User: The target is the SKP1 component POZ domain-containing protein of Aedes albopictus.

Target sequence: MSSRTITQIKLQSDDGPIFEVSQQKYKWFNTIMSMVEGPFRTTKIEVVIPVPNVNASCIEKVLEWTEYHIDDKPLDENNDSIPDIGEWDRKVLQVEKNLLMELILASDYLGNNRLLDITSRTIID

Starting nanobody, numbered sequentially: QVQLQESGGGLVQAGGSLRLSCAASGRPVSDLDFGWFRQAPGKEREFVAAVLSKFGSLYYADSVKGRFTISRDNAKNTVFLQMNSLKPEDTAVYYCAGREDDSVDFGENYFPYWGKGTQVTVSS

This is the structural model for those sequences.
Amino acid sequence: MSSRTITQIKLQSDDGPIFEVSQQKYKWFNTIMSMVEGPFRTTKIEVVIPVPNVNASCIEKVLEWTEYHIDDKPLDENNDSIPDIGEWDRKVLQVEKNLLMELILASDYLGNNRLLDITSRTIID
Amino acid sequence: QVQLQESGGGLVQAGGSLRLSCAASGRPVSDLDFGWFRQAPGKEREFVAAVLSKFGSLYYADSVKGRFTISRDNAKNTVFLQMNSLKPEDTAVYYCAGREDDSVDFGENYFPYWGKGTQVTVSS
């Protein structure tokens, strides 16, 4: 049995805009991986995944954060281990409370566990 | 115990649009995965589009992306295939298929429930 790699997906925010997301980025989203792994019989399949209850600005932030961390290695473990929040992360997450709530929802839905952890800790403060 | 009935097929000019309907009974459409398949004369049945019950994720064959849209209407217990920018090569019998599966495998053998099909003919 053979499978085919989906190289790109589309995320659709609740307000309608669609974002193309490459495999390099979406492989950090555990929920998405379960949706695109499979024995597809055609050469290519387009995958469109709705992300409920979040707007385009939230998806933009998720993708911005993911892009920054796409090639990360544990270089500053003492600074990132507990609470696991870097200086850049703090700056990016310095947003209005409504957007931070959307980031929590999006991170949970997409299965980006590090972003979920960081946003959840940020909102408690 | 799930029954599927397609409608909305017909004859249309190239560049035109059609909307296929798949009325389901026996189970809510929100609980099922649905696929649209098509078979042109002398060809194997091929996957067109699917919507999975989990997460509402949508899947399109590359040949129809950007032109076809699958959707569900839970109130009408119906699945739709909106077909825009139709081409002569879209001519086929279109089948609605359903399953209670939780996989992303769209082989026709993974769908136990099938409609009888509706003919779509696109003239040039």

Model: All structures and binding effects here are computed predictions, not experimental measurements.

User: The first mutant combines Ser57 to Gly in CDR2 with Asp105 to Pro and Phe106 to Val in CDR3. On the target, Ser57 grazes Met35 and Val48 to Pro50, Asp105 meets Pro39, and Phe106 meets Phe40. What happens?

Model: The modelled interface deteriorates sharply, leaving no reliable pose. Altered loop flexibility may contribute, but no single mutation can be blamed.

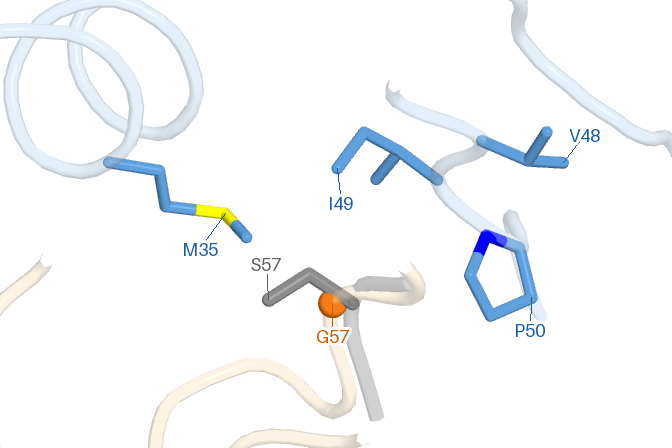
Ser57 to Gly near target Met35 and Ile49, with old side chains gray, new ones orange and target residues blue. Only one of the repeated predictions is pictured each time, with dashes for its possible hydrogen bonds; the description keeps to bonds found in a majority of the models.

User: What about Phe55 to Met, Leu58 to Phe and Tyr59 to Met, all in CDR2? Phe55 contacts the target's Thr31, Met35 and Tyr109. Leu58 pairs backbones with target Val48, while Tyr59 lies against target Ile45 and Val47 and hydrogen-bonds to Met35's backbone.

Model: This is predicted to diminish binding greatly. Phe58 adds contact with target Pro50 and Met55 a backbone hydrogen bond to Tyr109, but both methionines lose touch with target Met35, which may matter more.

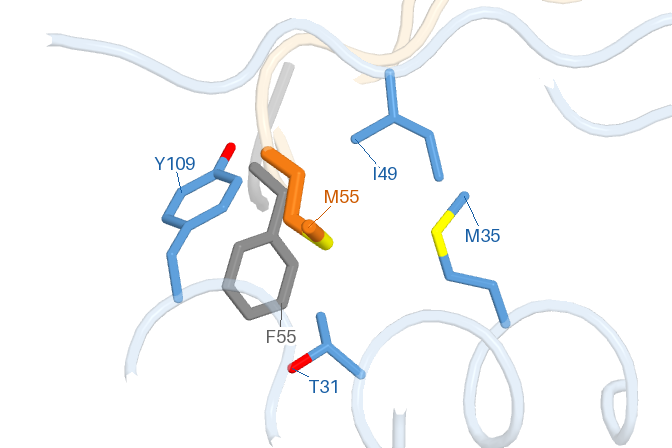
Phe55 to Met beside target Thr31, Met35 and Tyr109.

User: And Tyr59 to Leu, Val104 to Thr and Asp105 to Tyr? Their target partners are Met35, Ile45 and Val47 for Tyr59, Met35 and Phe40 for Val104, and Pro39 for Asp105.

Model: It comes out far behind in the prediction. Tyr105 retains its contact, but Leu59 lacks tyrosine's hydrogen bond and the more polar Thr104 only skims the target. Packing around target Val48 also loosens, so several losses probably add up.

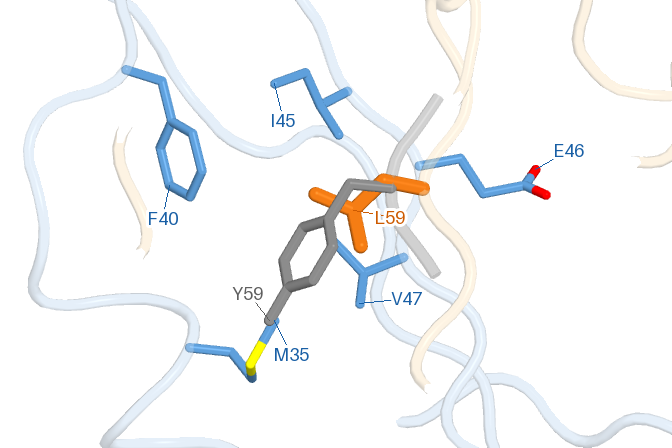
Tyr59 to Leu near target Met35, Ile45 and Val47.

User: Next come Phe55 to Arg, Val104 to Leu and Asn109 to Ser. Phe55 and Val104 share target Met35, among other contacts; the binder's Asn109 has no steady partner.

Model: The combination is expected to reduce affinity. Arg55 and Leu104 make backbone hydrogen bonds to target Tyr109 and Arg4, respectively. Those may not offset the loss of Phe55's packing and Tyr59's hydrogen bond.

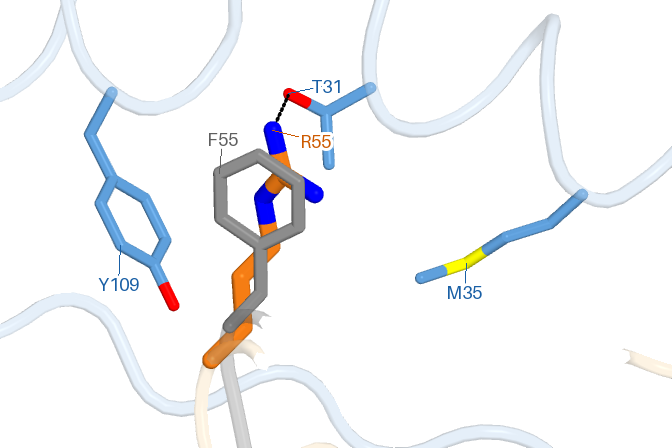
Phe55 to Arg with target Thr31, Met35 and Tyr109.

User: How does Asp105 to Glu fare alone? The aspartate rests on target Pro39.

Model: It is less likely to bind, by the model. Glu105 only brushes target Pro39, Phe40 and Arg41, and the binder's Phe106 leaves Phe40. With charge unchanged, the extra length probably unsettles CDR3.

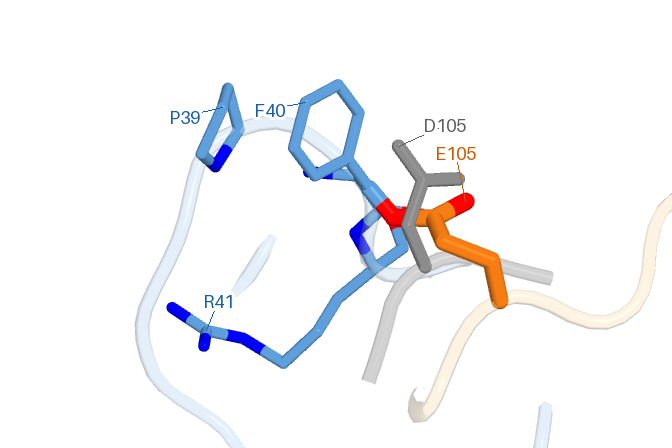
Asp105 to Glu beside target Pro39, Phe40 and Arg41.

User: Consider Gly56 to Met, Val104 to Phe and Asp105 to Arg. Gly56 skims target Pro50, while the other two cover target Met35, Pro39 and Phe40.

Model: Predicted binding diminishes steeply, and no dependable pose emerges. All three add bulk, so crowding is plausible.

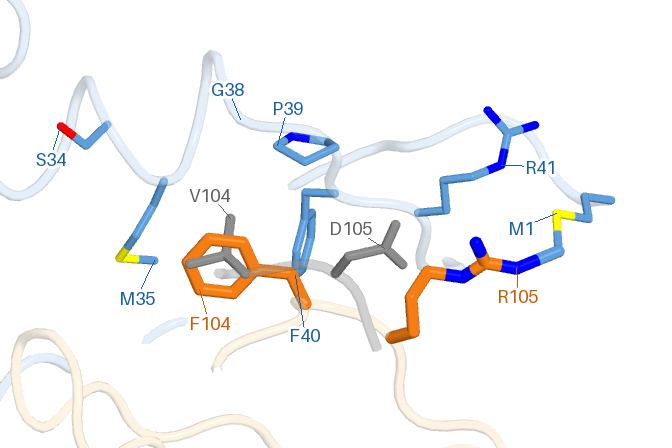
Val104 to Phe and Asp105 to Arg near target Met35, Pro39 and Phe40.

User: What of Leu52 to Asp, Lys54 to Arg and Ser57 to Phe in CDR2? The first two have no stable contacts, and Ser57 only grazes the target around Met35 and Ile49.

Model: This is expected to enhance affinity, and it becomes the parent. Phe57 settles against target Thr31, Met35 and Ile49, while Phe55 gives up its packing. The binder's framework Asp62 gains a hydrogen bond to target Thr7. Asp52 and Arg54 make no steady contact, so a ring covering this largely hydrophobic patch is the likeliest explanation, though it isn't tested alone.

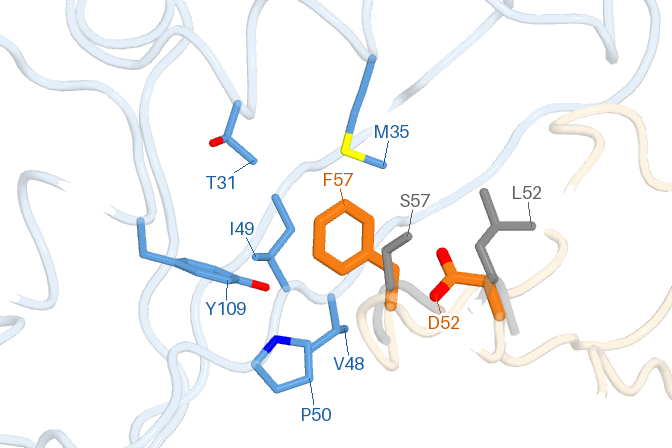
Ser57 to Phe and Leu52 to Asp, with target Thr31, Met35 and Ile49.

User: From that parent, take Phe57 to Trp, Tyr59 to Asn and Phe106 to Leu. Phe57 covers that patch, Tyr59 touches target Ile45 and Val47, and Phe106 now has no steady partner.

Model: The mutant falls far behind in the prediction, without a trustworthy pose. Tryptophan may be too large, or asparagine too small and polar for its nonpolar neighbours.

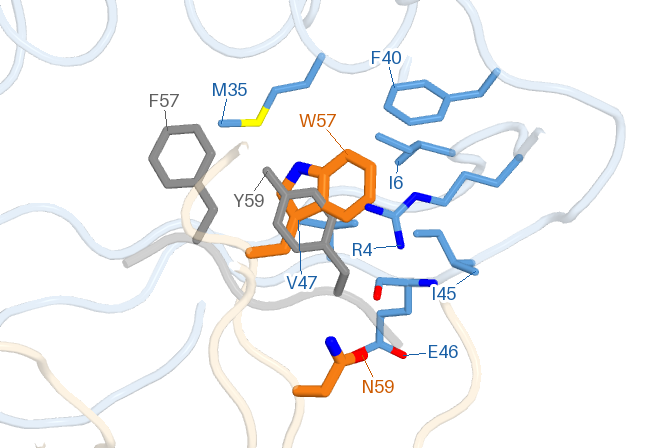
Phe57 to Trp and Tyr59 to Asn near target Met35, Ile45 and Val47.

User: And Gly56 to Arg, Leu58 to Val and Gly107 to Lys? Gly56 brushes target Pro50, Leu58 pairs with target Val48, and Gly107 in CDR3 has no regular contact.

Model: Binding is much less likely, by the model, which cannot place the nanobody confidently. Replacing two glycines could restrict backbone shapes the loops need.

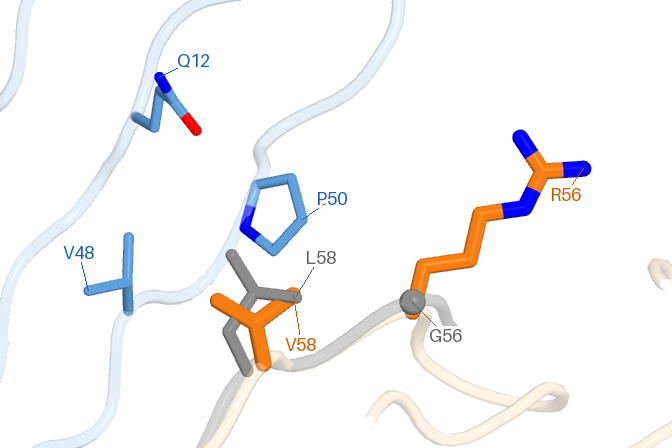
Leu58 to Val and Gly56 to Arg with target Gln12, Val48 and Pro50.

User: Suppose we make Gly56 to Ala, Phe57 to Leu and Asp105 to Ser. Gly56 and Asp105 lightly touch target Pro50 and Phe40, respectively, and Phe57 sits on target Thr31, Met35 and Ile49.

Model: These are expected to reduce affinity severely; no convincing pose remains. Leucine is still hydrophobic, so suspicion falls partly on losing Gly56, without proof.

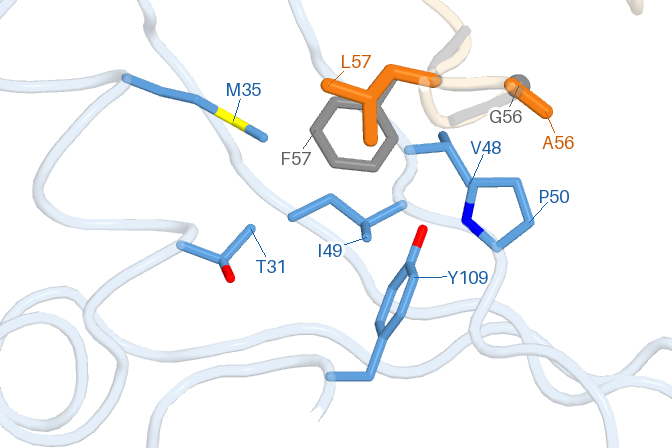
Phe57 to Leu and Gly56 to Ala near target Met35, Ile49 and Pro50.

User: What does Phe57 to Tyr do by itself on that same patch?

Model: The prediction is essentially level, and the parent stays. Tyr57 touches the same three target residues, suggesting that the ring does the work and the hydroxyl adds little.

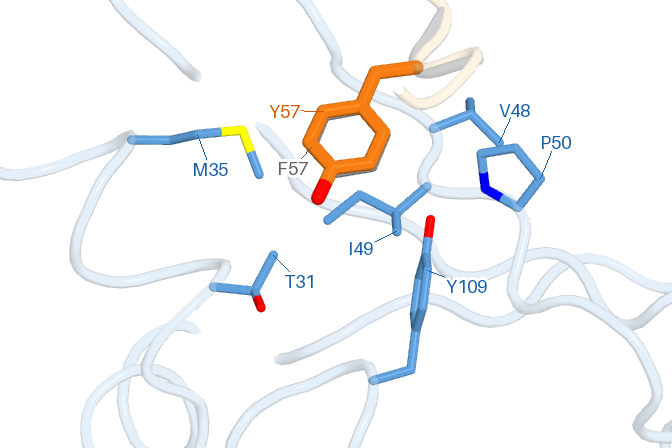
Phe57 to Tyr against target Thr31, Met35 and Ile49.

User: How about Leu58 to Ala, Tyr59 to Ile and Phe106 to Pro? The first two lie along target Ile45, Val47 and Val48; Phe106 has no lasting contact.

Model: The modelled interface deteriorates badly, with no credible pose. Shrinking two neighbours may strip packing from the target's strand, and proline could distort CDR3.

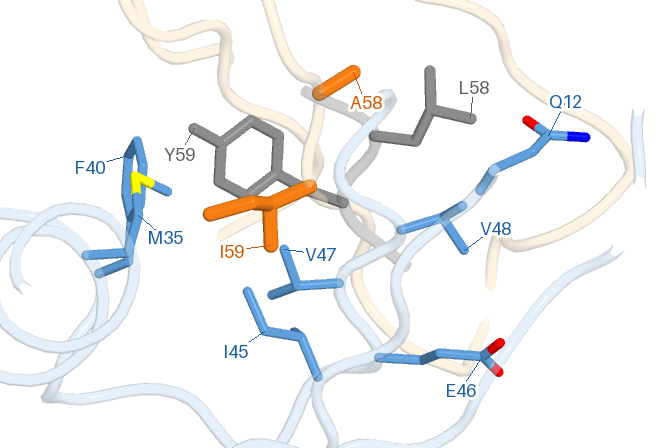
Tyr59 to Ile and Leu58 to Ala along target Ile45, Val47 and Val48.

User: What about Phe55 to Arg alone? In this parent, Phe55 just brushes target Tyr109.

Model: It is predicted to boost binding and is carried forward. Arg55 only skims target Thr31, Pro50 and Tyr109, so contacts don't explain the gain. Earlier, this mutation came with two others and removed a well-packed ring. With Phe57 now covering the patch, a polar residue may suit position 55 better.

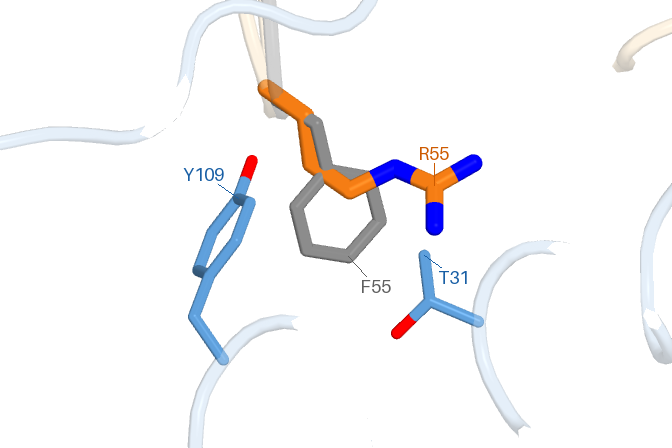
Phe55 to Arg beside target Thr31 and Tyr109.

User: Now take Phe57 to Pro, Tyr59 to Arg and Val104 to Ile. Phe57 holds its patch, Tyr59 leans on target Val47, and Val104 grazes target Arg4.

Model: This lands far behind in the prediction, and its pose is unreliable. Proline removes the aromatic ring and constrains the backbone, while arginine puts charge beside a nonpolar residue; either could hurt.

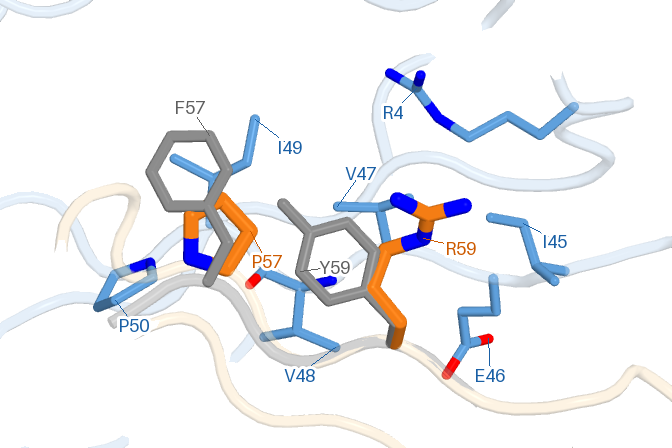
Phe57 to Pro and Tyr59 to Arg, overlaid on the parent's pose near target Val47 and Ile49.

User: And Phe57 to Ile, Leu58 to Met and Gly107 to Ser? Phe57 touches target Thr31, Met35 and Ile49, Leu58 pairs with target Val48, and Gly107 has no steady partner.

Model: Expected affinity is about unchanged, so the parent is kept. Ile57 loses target Thr31 but holds the other two, Met58 preserves both pairing and packing, and Arg55 settles onto target Tyr109. These hydrophobic replacements apparently do similar jobs.

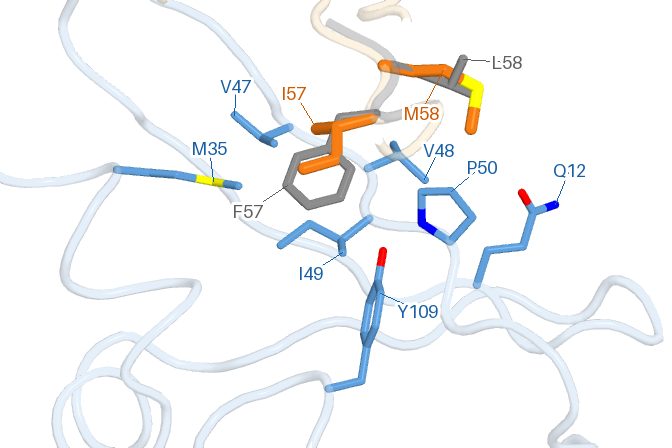
Phe57 to Ile and Leu58 to Met near target Met35, Val48 and Ile49.

User: What follows from Leu58 to Glu alone? Leucine both rests on target Val48 and hydrogen-bonds to it, backbone to backbone.

Model: Predicted binding diminishes drastically, and no pose is dependable. Glutamate has the same backbone groups, so the likely problem is a charged side chain against the valine.

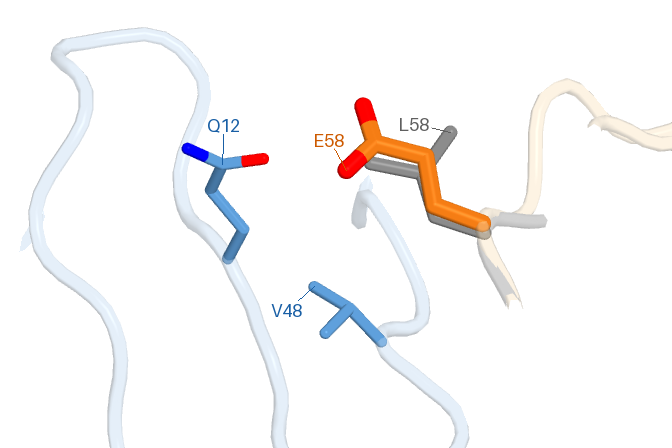
Leu58 to Glu, overlaid on the parent's pose beside target Gln12 and Val48.

User: Which design is best overall, and what does this target want?

Model: The best carries Leu52 to Asp, Lys54 to Arg, Phe55 to Arg and Ser57 to Phe. It comes out ahead of the start in the prediction, with a moderately confident interface.

Final sequence: QVQLQESGGGLVQAGGSLRLSCAASGRPVSDLDFGWFRQAPGKEREFVAAVDSRRGFLYYADSVKGRFTISRDNAKNTVFLQMNSLKPEDTAVYYCAGREDDSVDFGENYFPYWGKGTQVTVSS

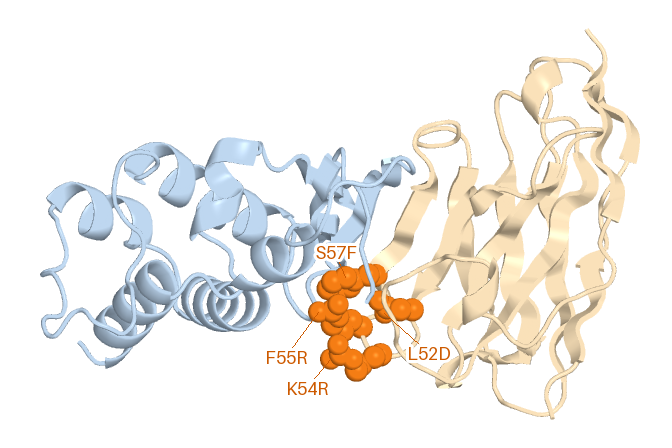
The final complex, target pale blue and binder pale orange, with changed side chains as orange spheres.

The predictions favor a binder that pairs with the target's strand: Leu58, Tyr60 and Asp62 make backbone hydrogen bonds to target Val48, Glu46 and Lys44, respectively. The binder's Phe47, Tyr59 and Lys65 add packing along it.

Position 57 suits Phe or Tyr against target Thr31, Met35 and Ile49, with Ile tolerated in one combination. With Phe there, Arg is preferred to Phe at 55. Position 58 wants a hydrophobic side chain such as Leu or possibly Met, and Glu should be avoided.

Keeping Gly56 and Tyr59 looks prudent, since every mutant replacing either fares far worse in the model, though always alongside other mutations. At 105, Asp is favored over Glu, at least in the starting design.